# Substitutions in a minibinder against a thioesterase domain-containing protein

The target was a thioesterase domain-containing protein, possibly represented here by a single domain.

Target sequence: MIKTALDNFPRPPCAELLGWRLLDARPGEGWIKLAFDGKPEFCNPAGFIQGGMLSAMLDDTMGPAVLVMSEGRLYTTTISMTVNFLAPAKPGPIIGEAKVTQLGKTIAFVEAKLMAEDGTVLATASASERLLEAARVVGK

Starting binder sequence: HDDDDEEPQGFLLIFEDGTLFVIRVTKSKKGVRAKVKQSNAKEKIKVTFTYDKKTNILTATFTNEDGETDTAELPLKKN

Modelled complex:
Amino acid sequence: MIKTALDNFPRPPCAELLGWRLLDARPGEGWIKLAFDGKPEFCNPAGFIQGGMLSAMLDDTMGPAVLVMSEGRLYTTTISMTVNFLAPAKPGPIIGEAKVTQLGKTIAFVEAKLMAEDGTVLATASASERLLEAARVVGK
Amino acid sequence: HDDDDEEPQGFLLIFEDGTLFVIRVTKSKKGVRAKVKQSNAKEKIKVTFTYDKKTNILTATFTNEDGETDTAELPLKKN
Repeated sequence: MIKTALDNFPRPPCAELLGWRLLDARPGEGWIKLAFDGKPEFCNPAGFIQGGMLSAMLDDTMGPAVLVMSEGRLYTTTISMTVNFLAPAKPGPIIGEAKVTQLGKTIAFVEAKLMAEDGTVLATASASERLLEAARVVGK
Repeated sequence: HDDDDEEPQGFLLIFEDGTLFVIRVTKSKKGVRAKVKQSNAKEKIKVTFTYDKKTNILTATFTNEDGETDTAELPLKKN
């Protein structure tokens, strides 16, 4: 089990739906690698995963890259995301990779891709992320 | 217009039980304004803000229905 700053944040319900799980991270490089479950429920009538579900996987790869790079100091909300769909995605495991390309004061820029298990690139994305400073509330 | 206007700062405040608050803070020469933008809190929580100009720290105080309080200190960005 790989430990990162993500362990200190609540797991969002959408991560459970998508089967989000950490495979690897290099915080100093702003790089993260994840797996998702490409569920049959995500498919269009032709049996391929809908682009909207792939876009959700890409977003859930890019946001955590910033959190890991910042060692938990920064959380993100997506301002914009551009997605290119390059190959049809069948049900099964899907691999996401993201890299922070620039970490600014209030905005980060991130790039990502999704791949099938055989390495076929299914989709790519770039995003701008608004930065939130994370802080823990002190109680009893 | 005015170059004393600063870009808003965003904070994500995290409780031990997974409750979250998203706070937006706007700082200018005339003062500090803060608002809760989003929360997943299931119970009613009163949020109040106190700004200390000497330290440039905004304190958020969270009060539940029983009157119990929790706090977070939010250092603001310098000019």

All structures and binding outcomes described here were predicted by computation, and none was measured experimentally.

## Variant 1: E6D, G10W and L12F

Combining E6D, G10W and L12F in the starting binder made the modelled interaction much weaker. In the binder's first strand, G10 had formed a backbone hydrogen bond with target E133. Binder L12 had paired with the backbone of target E133 and A135 while its side chain lay against target F9, Y75 and L132. Binder E6, in a loop, had made no lasting contact.

The variant could not be placed reliably on the target. The added aromatic bulk may have disturbed the strand pairing, but the effects were not separable. The starting design remained the running best.

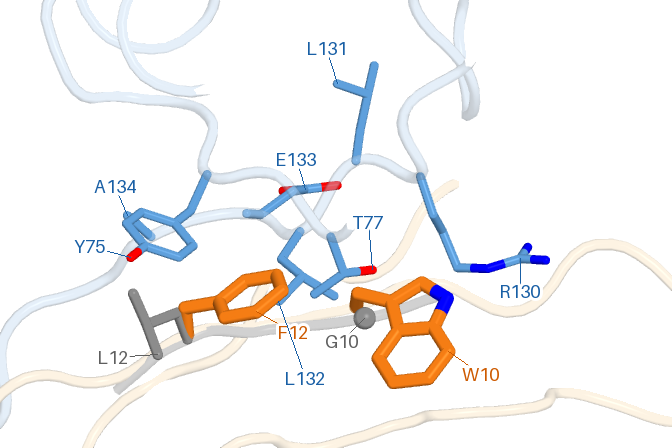
Binder L12F and G10W overlaid on the earlier pose near target Y75, L132 and E133, with old side chains gray, new ones orange and target residues blue. Only one of the repeated predictions is pictured each time, with dashes for its possible hydrogen bonds; a bond that most other predictions lack is treated as absent in the text.

## Variant 2: T71V

T71V was predicted to be neutral. This position in the binder's sixth strand formed a backbone hydrogen bond with target V138 both before and after the change, and binder D70 gained a contact with the same target residue. Threonine and valine have similar branched shapes that suit strands, which probably explains why the hydroxyl group was dispensable. The substitution was not kept.

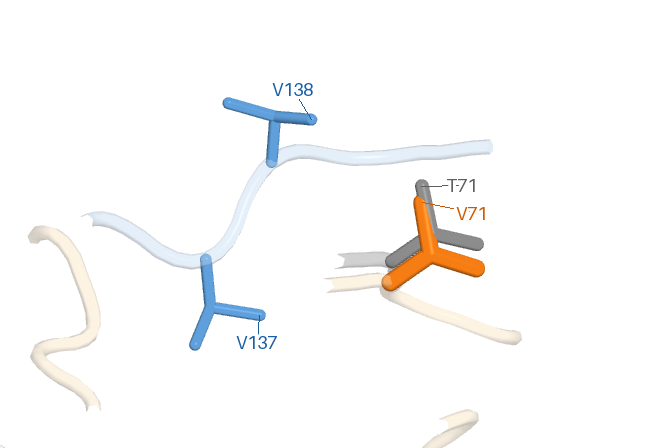
Binder T71V beside target V137 and V138.

## Variant 3: G10M, L13F and E16Y

Together, G10M, L13F and E16Y were predicted to be strongly deleterious. Binder G10 had paired with the backbone of target E133, binder L13 had rested against target A135, and the binder's loop residue E16 had lacked a consistent partner. No dependable binding arrangement emerged afterward. All three side chains grew, so crowding was a possible cause, although no single position could be blamed. The starting design was retained.

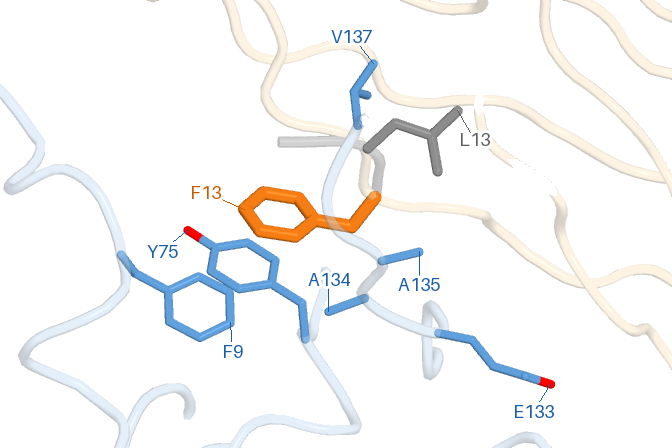
Binder L13F superimposed on the earlier pose, with target A134, A135 and V137.

## Variant 4: F62L

With F62L alone, the modelled interaction became much weaker. F62, in the binder's fifth strand, had contacted target V137, whereas the leucine variant had no well-defined bound position. Leucine is also hydrophobic, so the size or flat shape of the ring apparently mattered. The ring may have supported the binder's own fold as well as meeting the target. Phenylalanine was kept.

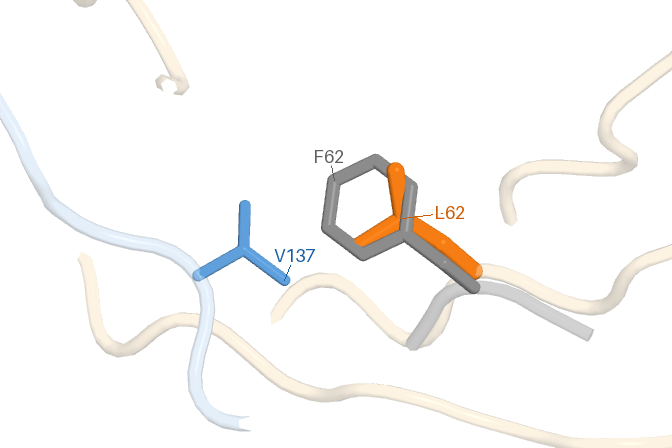
Binder F62L and target V137.

## Variant 5: F11Y, L12I and I14L

The set F11Y, L12I and I14L greatly weakened the modelled interaction. All three positions lay in the binder's first strand. F11 had leaned on target E133, L12 had met target F9, Y75 and L132, and I14 had touched target F9 while pairing with the backbone of target A135 and V137.

Although chemically conservative, the substitutions left the placement of the binder uncertain and were discarded. Moving the side-chain branch points at binder positions 12 and 14 may have spoiled a close fit, but the new hydroxyl at position 11 could also have contributed.

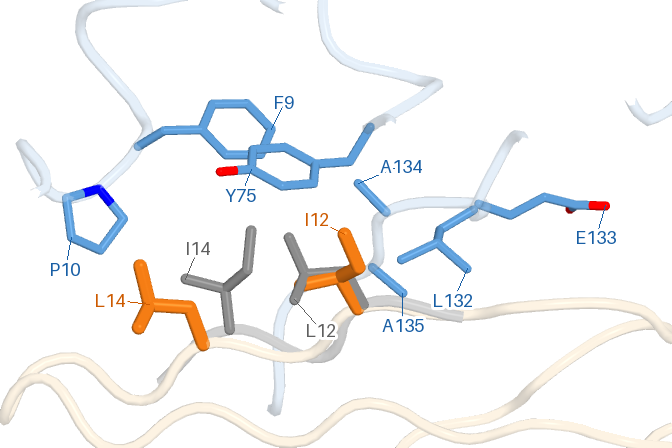
Binder L12I and I14L laid onto the earlier pose, with target F9, Y75, L132 and A135.

## Variant 6: F11W, L12S and T71S

A large loss in predicted binding followed F11W, L12S and T71S. Previously, binder F11 had contacted target E133, binder L12 had covered target F9, Y75 and L132, and binder T71 had bonded to the backbone of target V138. The variant yielded no trustworthy complex. Small, polar serine would be a poor replacement for leucine on a hydrophobic patch, though its effect was not isolated. The running best was unchanged.

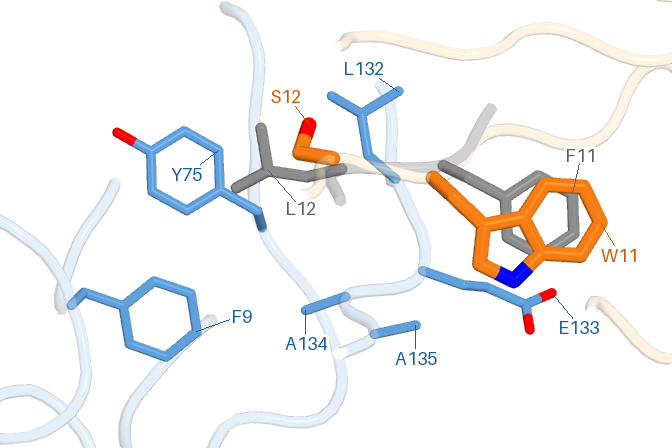
Binder L12S and F11W overlaid on the earlier pose near target F9, Y75, L132 and E133.

## Variant 7: L13R

L13R was predicted to be strongly deleterious on its own. The leucine, in the binder's first strand, had sat against target A135, and with arginine the binder had no reliable position on the target. A long, charged side chain was probably hard to accommodate beside this small nonpolar residue, or within the binder's own packing. The substitution was dropped.

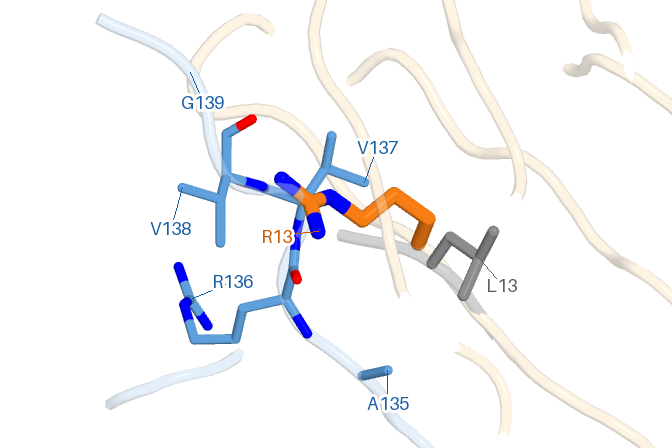
Binder L13R placed on the earlier pose, with target A135, R136 and V137.

## Variant 8: D70S

D70S made the modelled interaction stronger. The aspartate, in the binder's sixth strand, had pressed against target V137 and G139, whereas serine only grazed target V137, V138 and G139. Lighter contact does not by itself explain the gain. One possibility is that a smaller, uncharged residue avoided the cost of shielding a carboxylate from water next to a nonpolar stretch of the target. This variant became the running best.

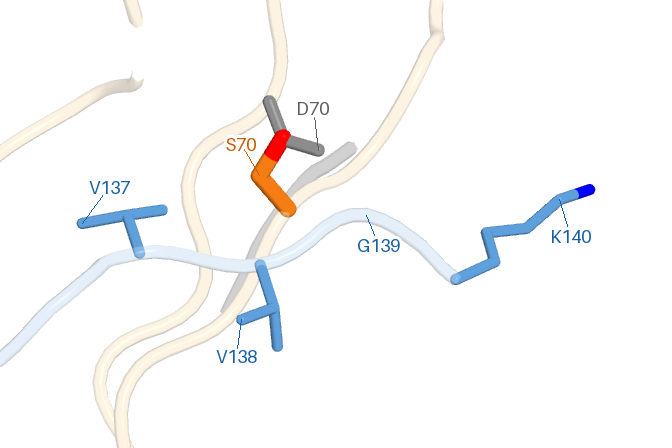
Binder D70S alongside target V137, V138, G139 and K140.

## Variant 9: Q9A, F15T and A72M

Adding Q9A, F15T and A72M to the D70S design weakened the modelled interaction sharply. In the binder's first strand, Q9 had formed a hydrogen bond with target E133. Binder F15 in the same strand and A72 in the sixth had both contacted target V137.

The new complex was too uncertain to interpret. Alanine removed a hydrogen-bonding amide, threonine removed an aromatic surface and methionine required more room, any of which could have been costly. None was carried forward.

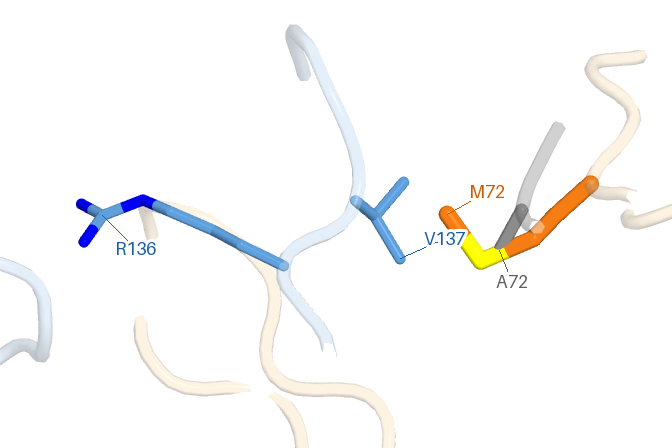
Binder A72M with target R136 and V137.

## Variant 10: L12F

Introduced alone into the running best, L12F was predicted to be highly deleterious. Binder L12 had combined side-chain contact with target F9, Y75 and L132 with backbone bonds to target E133 and A135. No credible bound arrangement was found with phenylalanine. Since the position stayed hydrophobic, the result suggested that the larger ring did not fit the existing geometry. Leucine was retained.

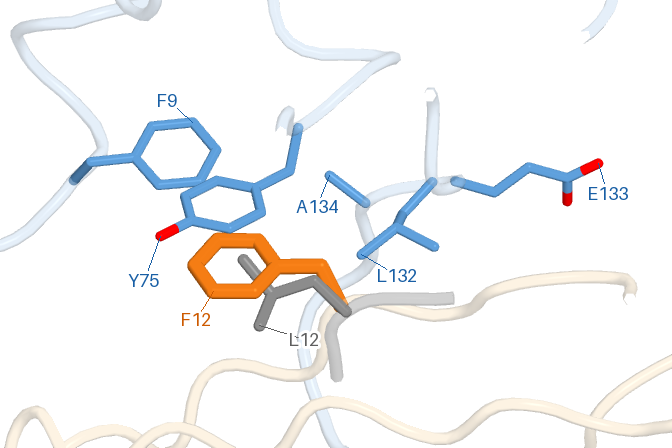
Binder L12F with target F9, Y75 and L132.

## Variant 11: L12F, F15H and R24N

The combination of L12F, F15H and R24N was predicted to be neutral. The binder shifted on the target. Its F12 kept the backbone bonds and side-chain partners of leucine and also reached target R73, L74, E133 and A134. In the binder's second strand, N24 formed a hydrogen bond with target R130, where R24 had made no stable contact. Binder L13 settled against target A135, binder L20 met target Y75, and binder E73 paired with the backbone of target R136.

In exchange, binder H15 and F62 lost contact with target V137, and binder I14 lost its backbone bonds to target A135 and V137. One or both accompanying substitutions evidently offset the cost of L12F, perhaps by allowing a pose with room for the ring. The D70S design remained the running best.

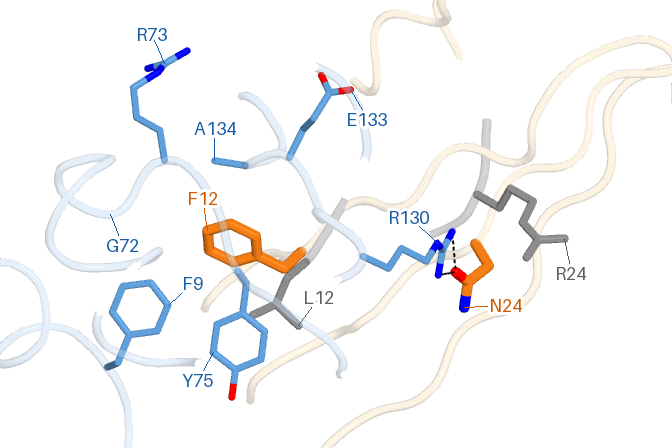
Binder L12F and R24N with target F9, R73, Y75 and R130.

## Variant 12: T71V

In the D70S background, T71V again left the modelled interaction essentially unchanged. Valine preserved the hydrogen bond between the binder's sixth strand and target V138. Because that bond joined backbone atoms, it was presumably insensitive to an exchange of similarly shaped side chains. Threonine stayed in the running best.

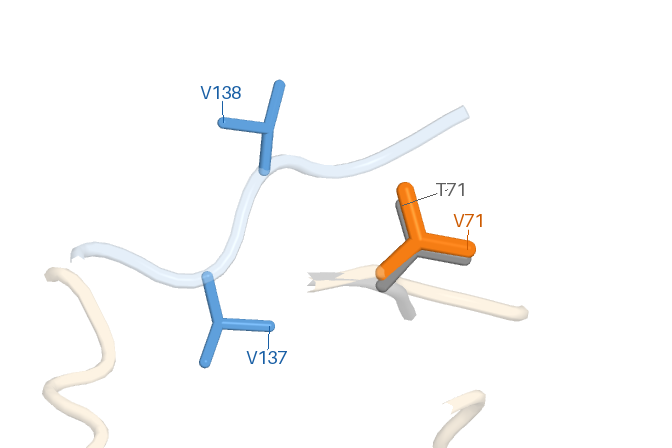
Binder T71V next to target V137 and V138.

## Variant 13: L13I, A72I and E73D

L13I, A72I and E73D were jointly predicted to be beneficial. In the binder's sixth strand, A72 had contacted only target V137, while I72 extended across target A135, R136 and V137. Binder position 13 still only brushed target A135 and V137, and binder position 73 remained without a regular partner. Elsewhere, binder F15 gained contact with target K140, and binder E16 met target G139 and formed a backbone hydrogen bond with target K140. Binder F62 no longer contacted target V137, and binder T71 lost its bond to target V138.

The broader hydrophobic surface of I72 offered a plausible explanation, but its contribution was not tested separately. All three substitutions entered the running best.

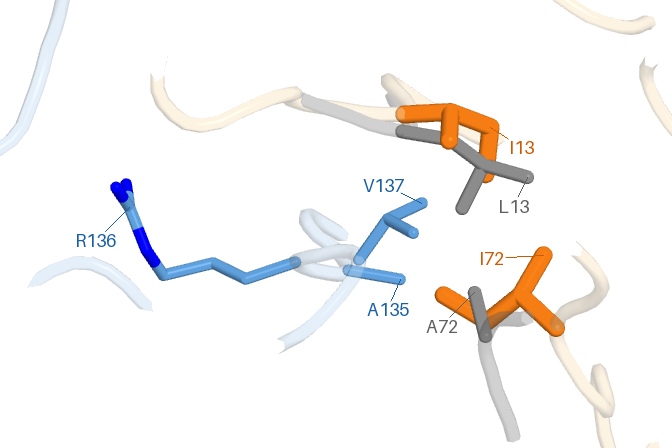
Binder A72I and L13I beside target A135, R136 and V137.

## Variant 14: L20I, S70D and I72Y

The modelled interaction became far weaker with L20I, S70D and I72Y. Binder L20, in the second strand, had made only glancing contact with target P10. Binder S70 had lain against target K140, and binder I72 against target A135, R136 and V137.

The variant had no convincing placement and was set aside. Tyrosine may have been too large for the space that isoleucine filled, and restoring aspartate reversed an earlier favorable change, but the cause remained unresolved.

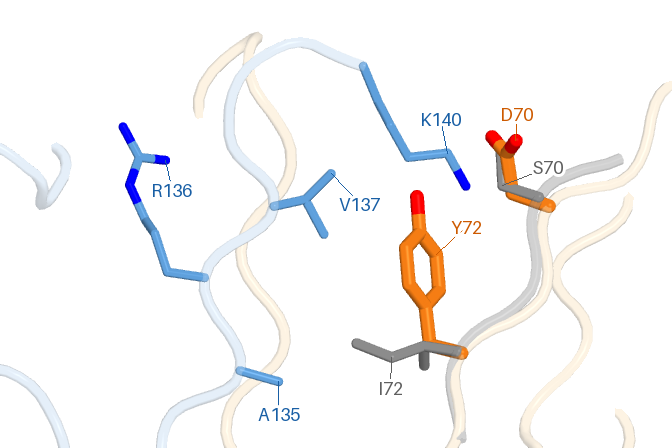
Binder I72Y and S70D with target A135, R136, V137 and K140.

## Variant 15: K77F

K77F strengthened the modelled interaction. The lysine, in a loop near the binder's C-terminus, had formed a hydrogen bond with the backbone of target K105. Phenylalanine instead lay against target K105 and T106. The ring may have covered the nonpolar portions of these residues, and removing a positive charge near a target lysine may also have helped. K77F was carried forward.

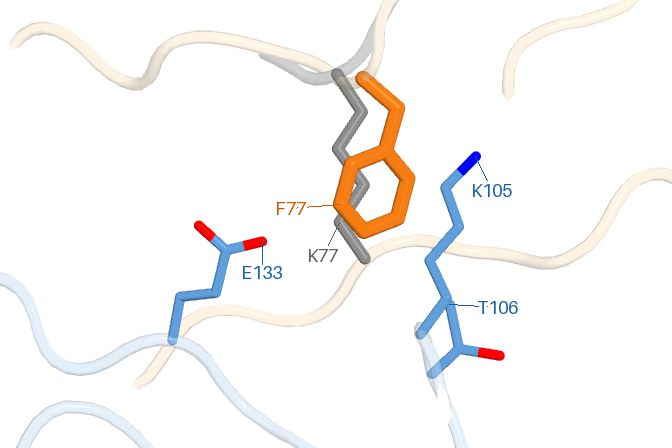
Binder K77F near target K105, T106 and E133.

## Variant 16: E16G

E16G was predicted to be strongly deleterious. In the loop after the binder's first strand, E16 had contacted target G139 and K140 and formed hydrogen bonds with the backbone of each. Glycine maintained none of these interactions. Binder S70 also lost target K140, and binder I72 lost target R136 and V137.

These wider losses suggested that glutamate helped hold the target's C-terminal segment in place, either through its side chain or by keeping the loop less flexible than glycine would. Glutamate was retained.

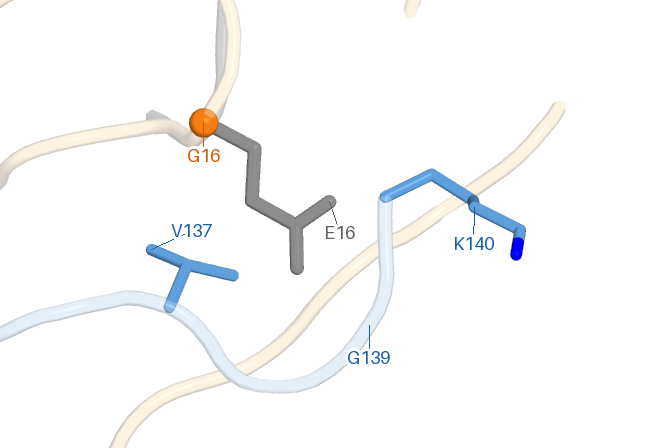
Binder E16G with target V137, G139 and K140.

## Variant 17: P8D, F15Y and D17E

P8D, F15Y and D17E together made the modelled interaction much weaker. The binder's loop residues P8 and D17 had lightly touched target T106 and K140, respectively, while binder F15 had rested on target V137 and K140. The variant could not be positioned with confidence. A hydroxyl near the target valine or the loss of proline's rigidity could have been responsible, but neither was isolated. The running best stood.

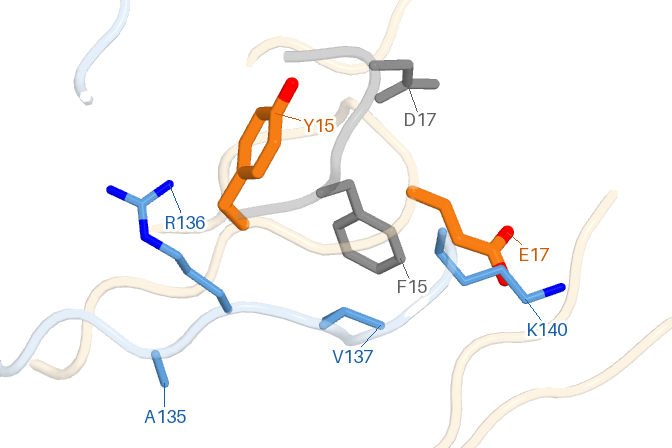
Binder F15Y and D17E superimposed on the earlier pose, with target A135, R136, V137 and K140.

## The design carrying L13I, D70S, A72I, E73D and K77F

The best design overall was variant 15, which carried L13I, D70S, A72I, E73D and K77F. Its modelled interaction was much stronger than that of the starting binder, and its interface was predicted with confidence.

Final binder sequence: HDDDDEEPQGFLIIFEDGTLFVIRVTKSKKGVRAKVKQSNAKEKIKVTFTYDKKTNILTATFTNEDGETSTIDLPLFKN

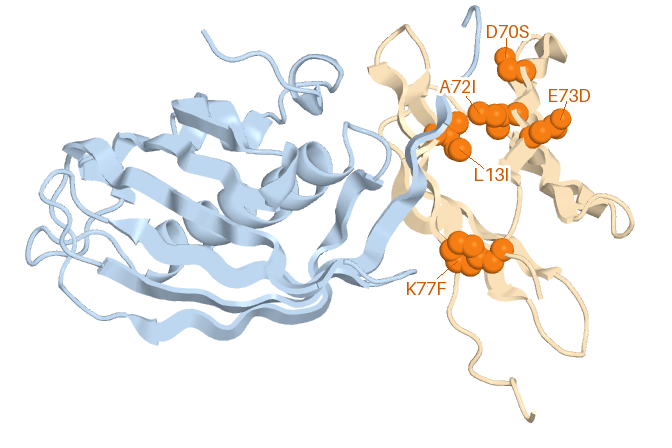
The whole final complex, with the target pale blue, the binder pale orange and side chains that differ from the start shown as orange spheres.

The predictions favored a binder whose first strand paired with the target's C-terminal strand, through backbone bonds from binder G10, L12 and I14 to target E133, A135 and V137. Medium-sized aliphatic side chains accompanied this pairing, with binder L12 on target Y75 and L132, binder I14 on target F9 and R136, and binder V22 on target L132. Polar binder residues E7 and Q9 supplied hydrogen bonds to target T106 and E133, respectively.

Along target A135 to K140, the favored binder had an aromatic F15, a hydrogen-bonding E16, a small uncharged S70 and a branched hydrophobic I72. Beside target K105 and T106, phenylalanine was preferred to lysine at binder position 77. Among these choices, E16, S70 and F77 had the clearest support, because each was tested by a single substitution. Binder position 71 accepted threonine or valine.

In the binder, the predictions disfavored arginine at 13, glycine at 16, leucine at 62 and phenylalanine at 12 without compensating changes. Large residues at 10, serine or isoleucine at 12, and methionine or tyrosine at 72 also appeared only in variants with much weaker predicted binding, although always alongside other substitutions, so the case for avoiding them was less certain.